Client: My target is CmtR, a bacterial helix-turn-helix transcriptional regulator.

Its sequence: MAERTREQVDNRARHPRIAAPHVRSSDSTSDVPSEILARFLHALADPTRLRILEHLSRDGELHVSALVERLGQPQGRVSAHLSCLRTCGFVRVRQDGKFRYYALADHRIPALLALARELARPNAAAIASCIIATRHDPPEET

My starting minibinder: SEEEEEEVEDIRAALEGMKSGNPFPFLKAFFDALERDSVSEDSLASILSRSPLFERYYEQFKEIEEDFSEESREIAERARRIFEEALRRR

How does it sit?

Consultant: All structures and outcomes here come from computation, with nothing measured. From binder helix 2, F24, K28, F31 and E35 lie along the target's P74 to C84 stretch, and D32 pairs with target R77. From helix 4, I64 rests on target S79, A80 and S83, while E63, E66 and D67 form salt bridges with target R86 or R100. Just beyond, binder F68 and S72 meet target Q75.

Client: Is binding preserved with K28→I and S72→N?

Consultant: Preserved and improved, by prediction, so this becomes the incumbent. K28 puts a positive charge beside target R77. Isoleucine keeps that contact without the charge and adds target A80 and H81. N72 hydrogen-bonds to target Q75 as serine does. Relief of repulsion is a plausible cause, though neither substitution is tested alone.

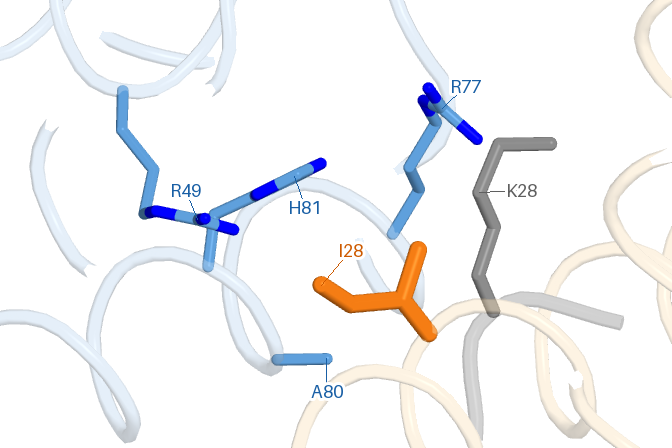
K28→I beside target R77, A80 and H81, with the old side chain gray, the new one orange and the target blue. These views use one predicted model apiece and draw its polar contacts as dashes; the text counts only contacts that most of the models share.

Client: Would I28→Y with E35→T be a gain or a loss?

Consultant: A predicted loss. Tyrosine keeps target A80 and H81 and hydrogen-bonds to R49, but gives up R77. T35 still lies against target P74. The ring may fit less well than isoleucine, but the shorter side chain at 35 could also contribute.

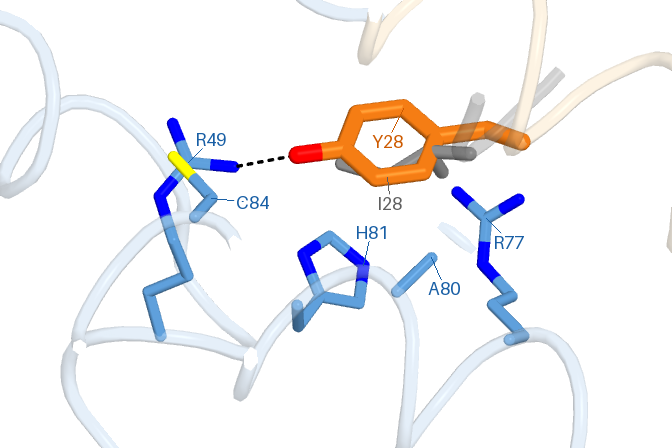
I28→Y among target R49, R77, A80 and H81.

Client: Should I28→E with F31→M be avoided?

Consultant: Yes, modelled binding drops sharply. Glutamate hydrogen-bonds to target H81, but leaves R77 and A80 and brings its charge near target D46. Methionine still covers target G76. With like charges flanking both lysine and glutamate, position 28 seems to suit a neutral residue.

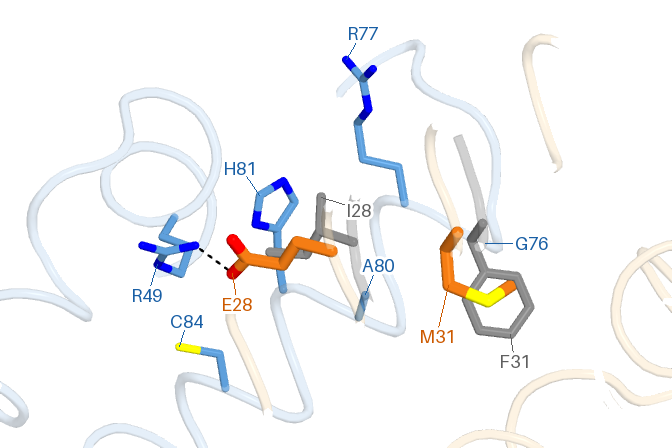
I28→E and F31→M near target G76, R77, A80 and H81.

Client: Do F31→K and E63→D make this a weaker binder?

Consultant: Yes, far weaker in the prediction, with no reliable placement on the target. In the incumbent, F31 covers target G76 and E63 pairs with target R86. Lysine would put a charge near target R77, and aspartate might not reach R86, but both explanations are inferences.

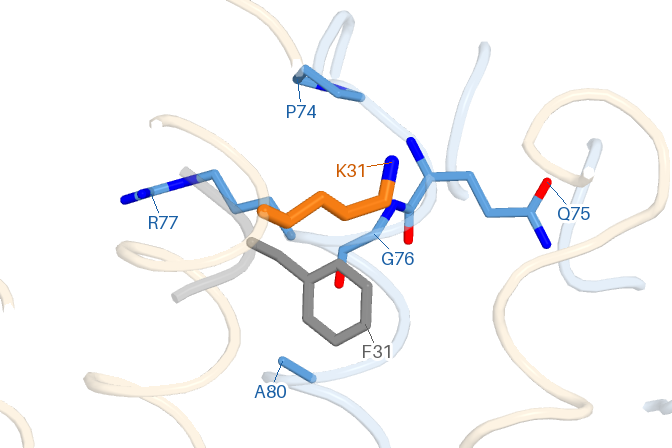
F31→K, laid onto the earlier design's pose, near target G76 and R77.

Client: Can the variant with F31→L and E66→D out-bind the incumbent?

Consultant: No, it is predicted to fall far short, and its bound position is uncertain. Both substitutions look conservative. Yet target G76, having no side chain, exposes backbone that may favor a flat ring, and aspartate has less length to lay against target R100 than E66 does.

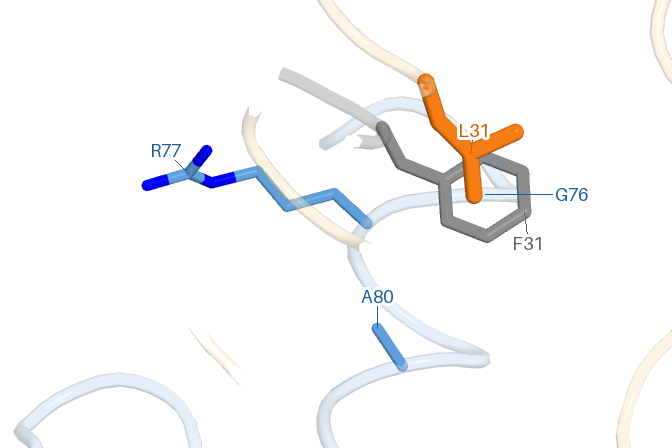
F31→L beside target G76, R77 and A80.

Client: Does binding survive Q60→L with I64→K?

Consultant: No, computed binding is greatly reduced, and no trustworthy complex emerges. Q60 only grazes target S83 and T87 in the incumbent, whereas I64 nestles against S79, A80 and S83. I suspect the cost of burying a charge among those small residues, though leucine may play a part.

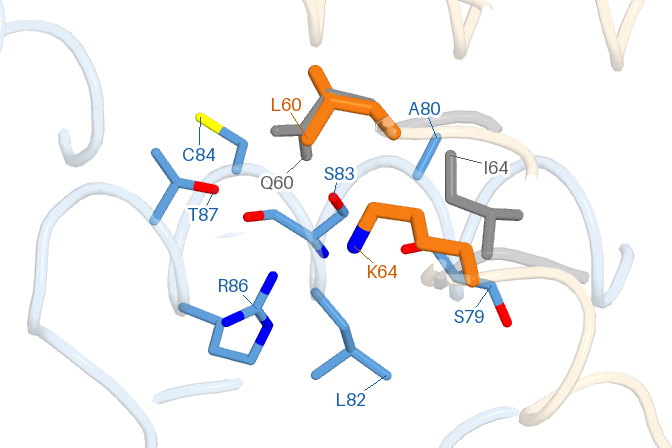
I64→K and Q60→L, laid onto the earlier design's pose, near target S79, A80, S83 and T87.

Client: Is D67→Q with E70→W a gain or a loss?

Consultant: A loss, as modelled. D67 touches target V64, hydrogen-bonds to Q75, S79 and Y102, and pairs with R100. Glutamine keeps the Q75 and Y102 bonds but loses V64, S79 and the salt bridge. Tryptophan gives up E70's salt bridge with target K98 and finds no lasting partner. Both acids probably help on this positive patch.

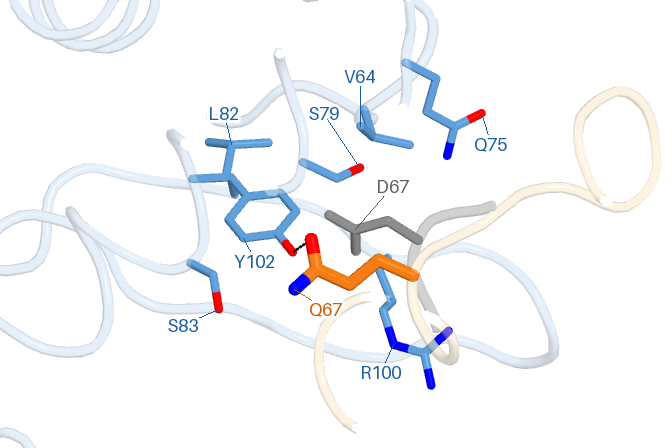
D67→Q among target V64, Q75, S79, R100 and Y102.

Client: Should I steer clear of E66→V with D67→I?

Consultant: Yes, predicted binding drops steeply, leaving no dependable arrangement to inspect. Both acids facing target R100 disappear, and isoleucine's side chain cannot hydrogen-bond to target S79 or Y102. Two beta-branched neighbors may also strain the binder's helix.

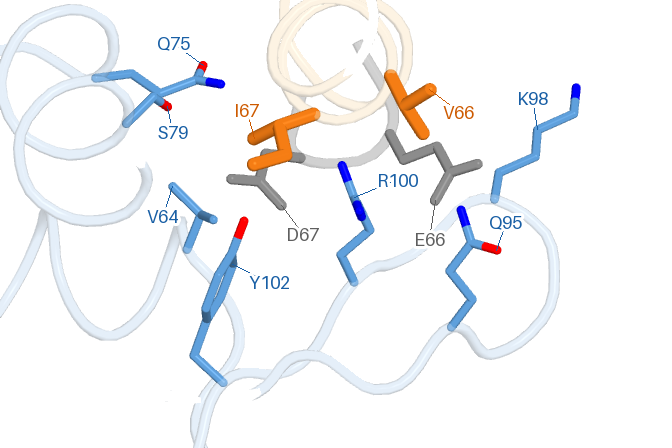
D67→I and E66→V near target S79, R100 and Y102.

Client: I wonder whether I64→D with F68→Y weakens it.

Consultant: Yes, greatly, by prediction, and where it would dock is unclear. Aspartate replaces the nonpolar contact with target S79, A80 and S83, while tyrosine adds a hydroxyl to the ring lying on target Q75 and G76. Either charge at 64 now accompanies a large loss, although always with a second substitution.

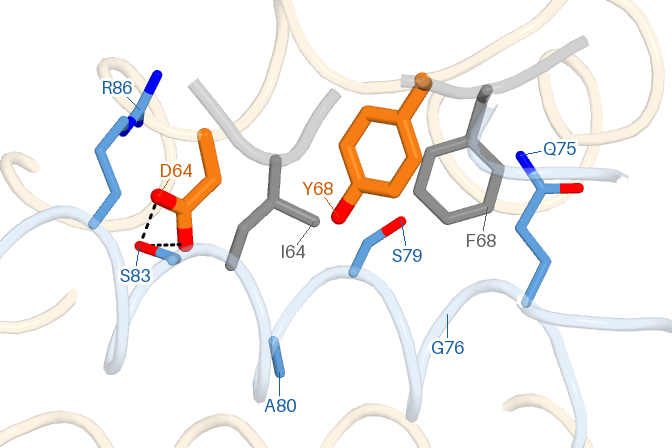
I64→D and F68→Y near target Q75, G76, S79, A80 and S83.

Client: Can F24→L alone beat the incumbent?

Consultant: No, it is expected to fall short. Phenylalanine spans target C84 and T87, while leucine retains only C84. Binder D32 also stops packing against target R77. This substitution stands alone, and it suggests that the ring's size and shape matter beyond being hydrophobic.

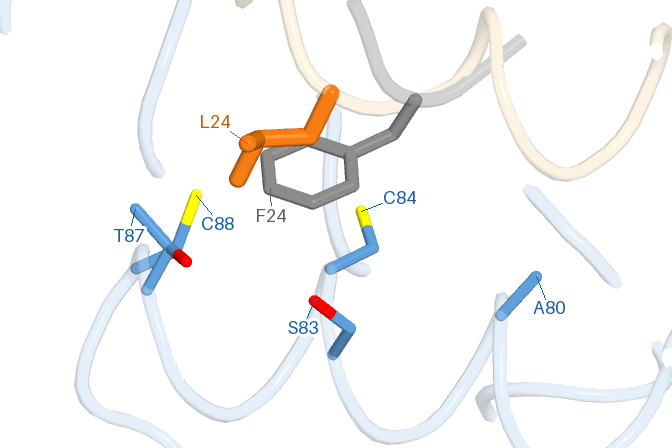
F24→L beside target C84 and T87.

Client: Is binding preserved with E66→L?

Consultant: Preserved and improved in the prediction, making this the new incumbent. Glutamate both lies against target R100 and forms a salt bridge with it, and leucine keeps only the packing. Nonpolar contact along the arginine may be worth more here, with binder D67 still supplying a countercharge. Leucine also suits a helix better than the aspartate or valine tried earlier.

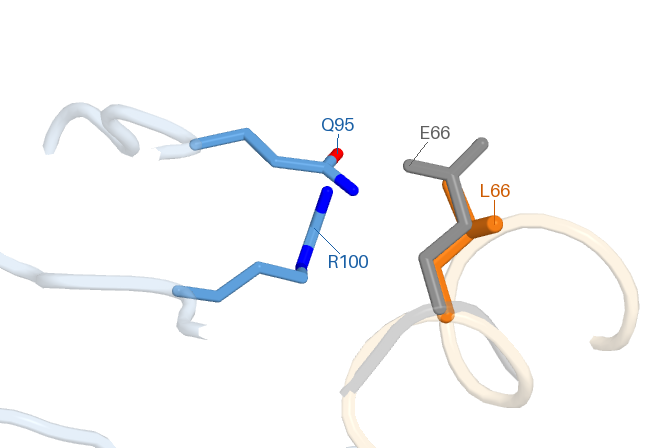
E66→L beside target Q95 and R100.

Client: Would P25→E with Q60→V be a gain or a loss?

Consultant: A predicted gain, and both substitutions carry forward. Proline makes no persistent target contact, whereas glutamate hydrogen-bonds to target H42. Valine gives up the hydrogen bond that Q60 makes to target S83 in the preceding design, and binder I64 slips off S83 too. The H42 bond may outweigh those losses, but the effects aren't separated.

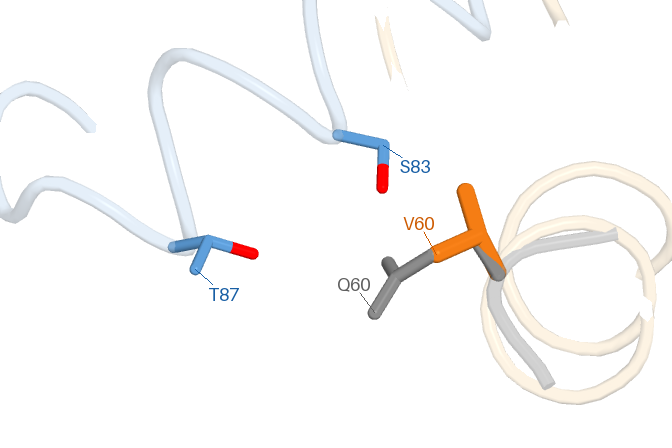
Q60→V beside target S83 and T87.

Client: Should E25→R with F68→V be avoided?

Consultant: Yes, computed binding drops. Arginine loses the bond to target H42 and settles on nothing else. Valine only brushes target Q75, where phenylalanine covers Q75 and G76. New packing by binder E63 and N72 apparently doesn't compensate.

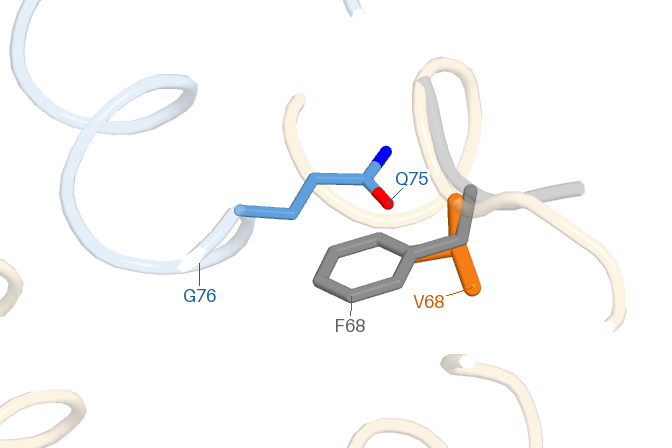
F68→V beside target Q75 and G76.

Client: Might S69→D with R73→A make it a weaker binder?

Consultant: Not weaker, just about equivalent by prediction, so the incumbent stays. Either residue at 69 merely skims target Q75, and neither at 73 engages the target consistently. Binder N72 gains packing on Q75 as F68 loses it. These positions appear peripheral.

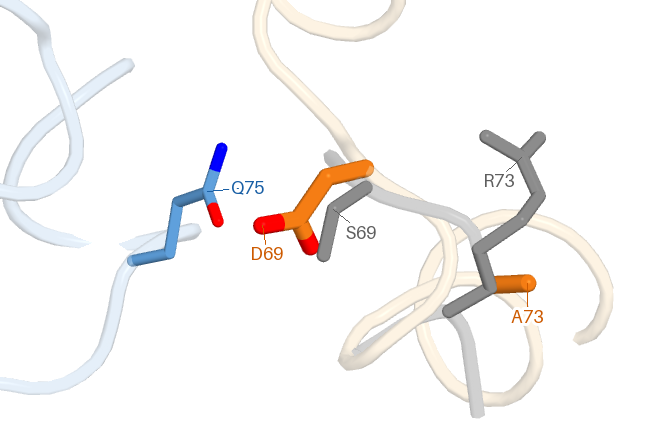
S69→D and R73→A, with target Q75.

Client: Can F24→A with F68→W out-bind the incumbent?

Consultant: No, it falls far short in the model. The incumbent's F24 covers target S83, C84 and T87, and alanine keeps only C84. Tryptophan, despite its size, loses target G76 and hardly meets Q75. Each substitution reduces contact, so both may share the cost.

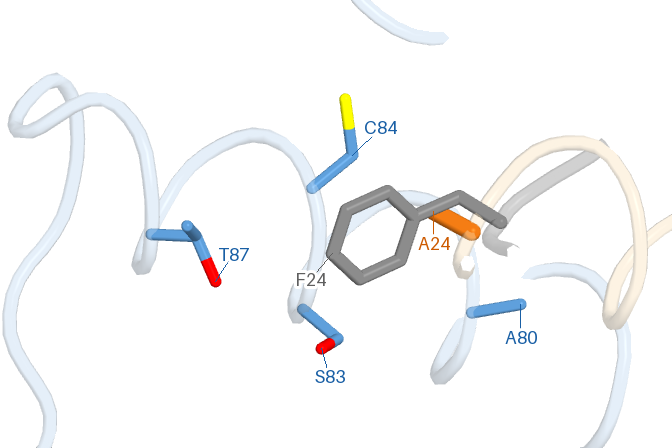
F24→A near target S83, C84 and T87.

Client: Is binding preserved with F24→N and E63→R?

Consultant: No, it is predicted to be reduced. Asparagine touches target C84 and hydrogen-bonds to S83 but, like leucine and alanine, misses T87. Position 63 has only glancing contacts before and after, though arginine brings positive charge toward target R100. The missing ring is the likelier cause, without being isolated.

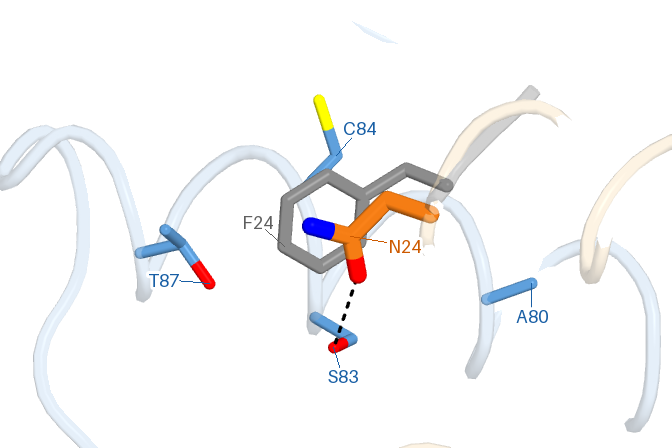
F24→N near target S83, C84 and T87.

Client: Which design comes out best overall?

Consultant: The one carrying P25→E, K28→I, Q60→V, E66→L and S72→N. It is predicted to bind far better than the start, with a confidently modelled interface.

Its sequence: SEEEEEEVEDIRAALEGMKSGNPFEFLIAFFDALERDSVSEDSLASILSRSPLFERYYEVFKEIELDFSEENREIAERARRIFEEALRRR

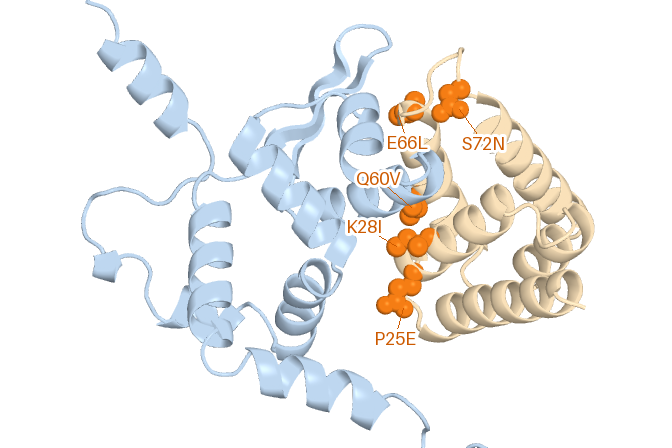
The final complex, with the target pale blue, the binder pale orange and side chains that differ from the start as orange spheres.

Client: So what does this target want from a binder?

Consultant: The predictions favor nonpolar cover along the target helix from Q75 to T87. That means binder F24 over S83, C84 and T87, I28 on A80 and H81, F31 on G76, I64 on S79 and A80, and F68 on Q75 and G76. They also favor leucine at 66 against target R100.

Polar contacts surround that cover. Binder D67 is the best connected, bonding with target Q75, S79, R100 and Y102. Binder D32 and E70 pair with target R77 and K98, while E25 and N72 hydrogen-bond to target H42 and Q75.

The predictions argue against a charge at binder positions 28, 31 or 64, against replacing the phenylalanines at 24, 31 and 68, and against giving up D67. Positions 69 and 73 look tolerant. Most of this rests on paired substitutions, so the clearest individual preferences are phenylalanine over leucine at 24 and leucine over glutamate at 66.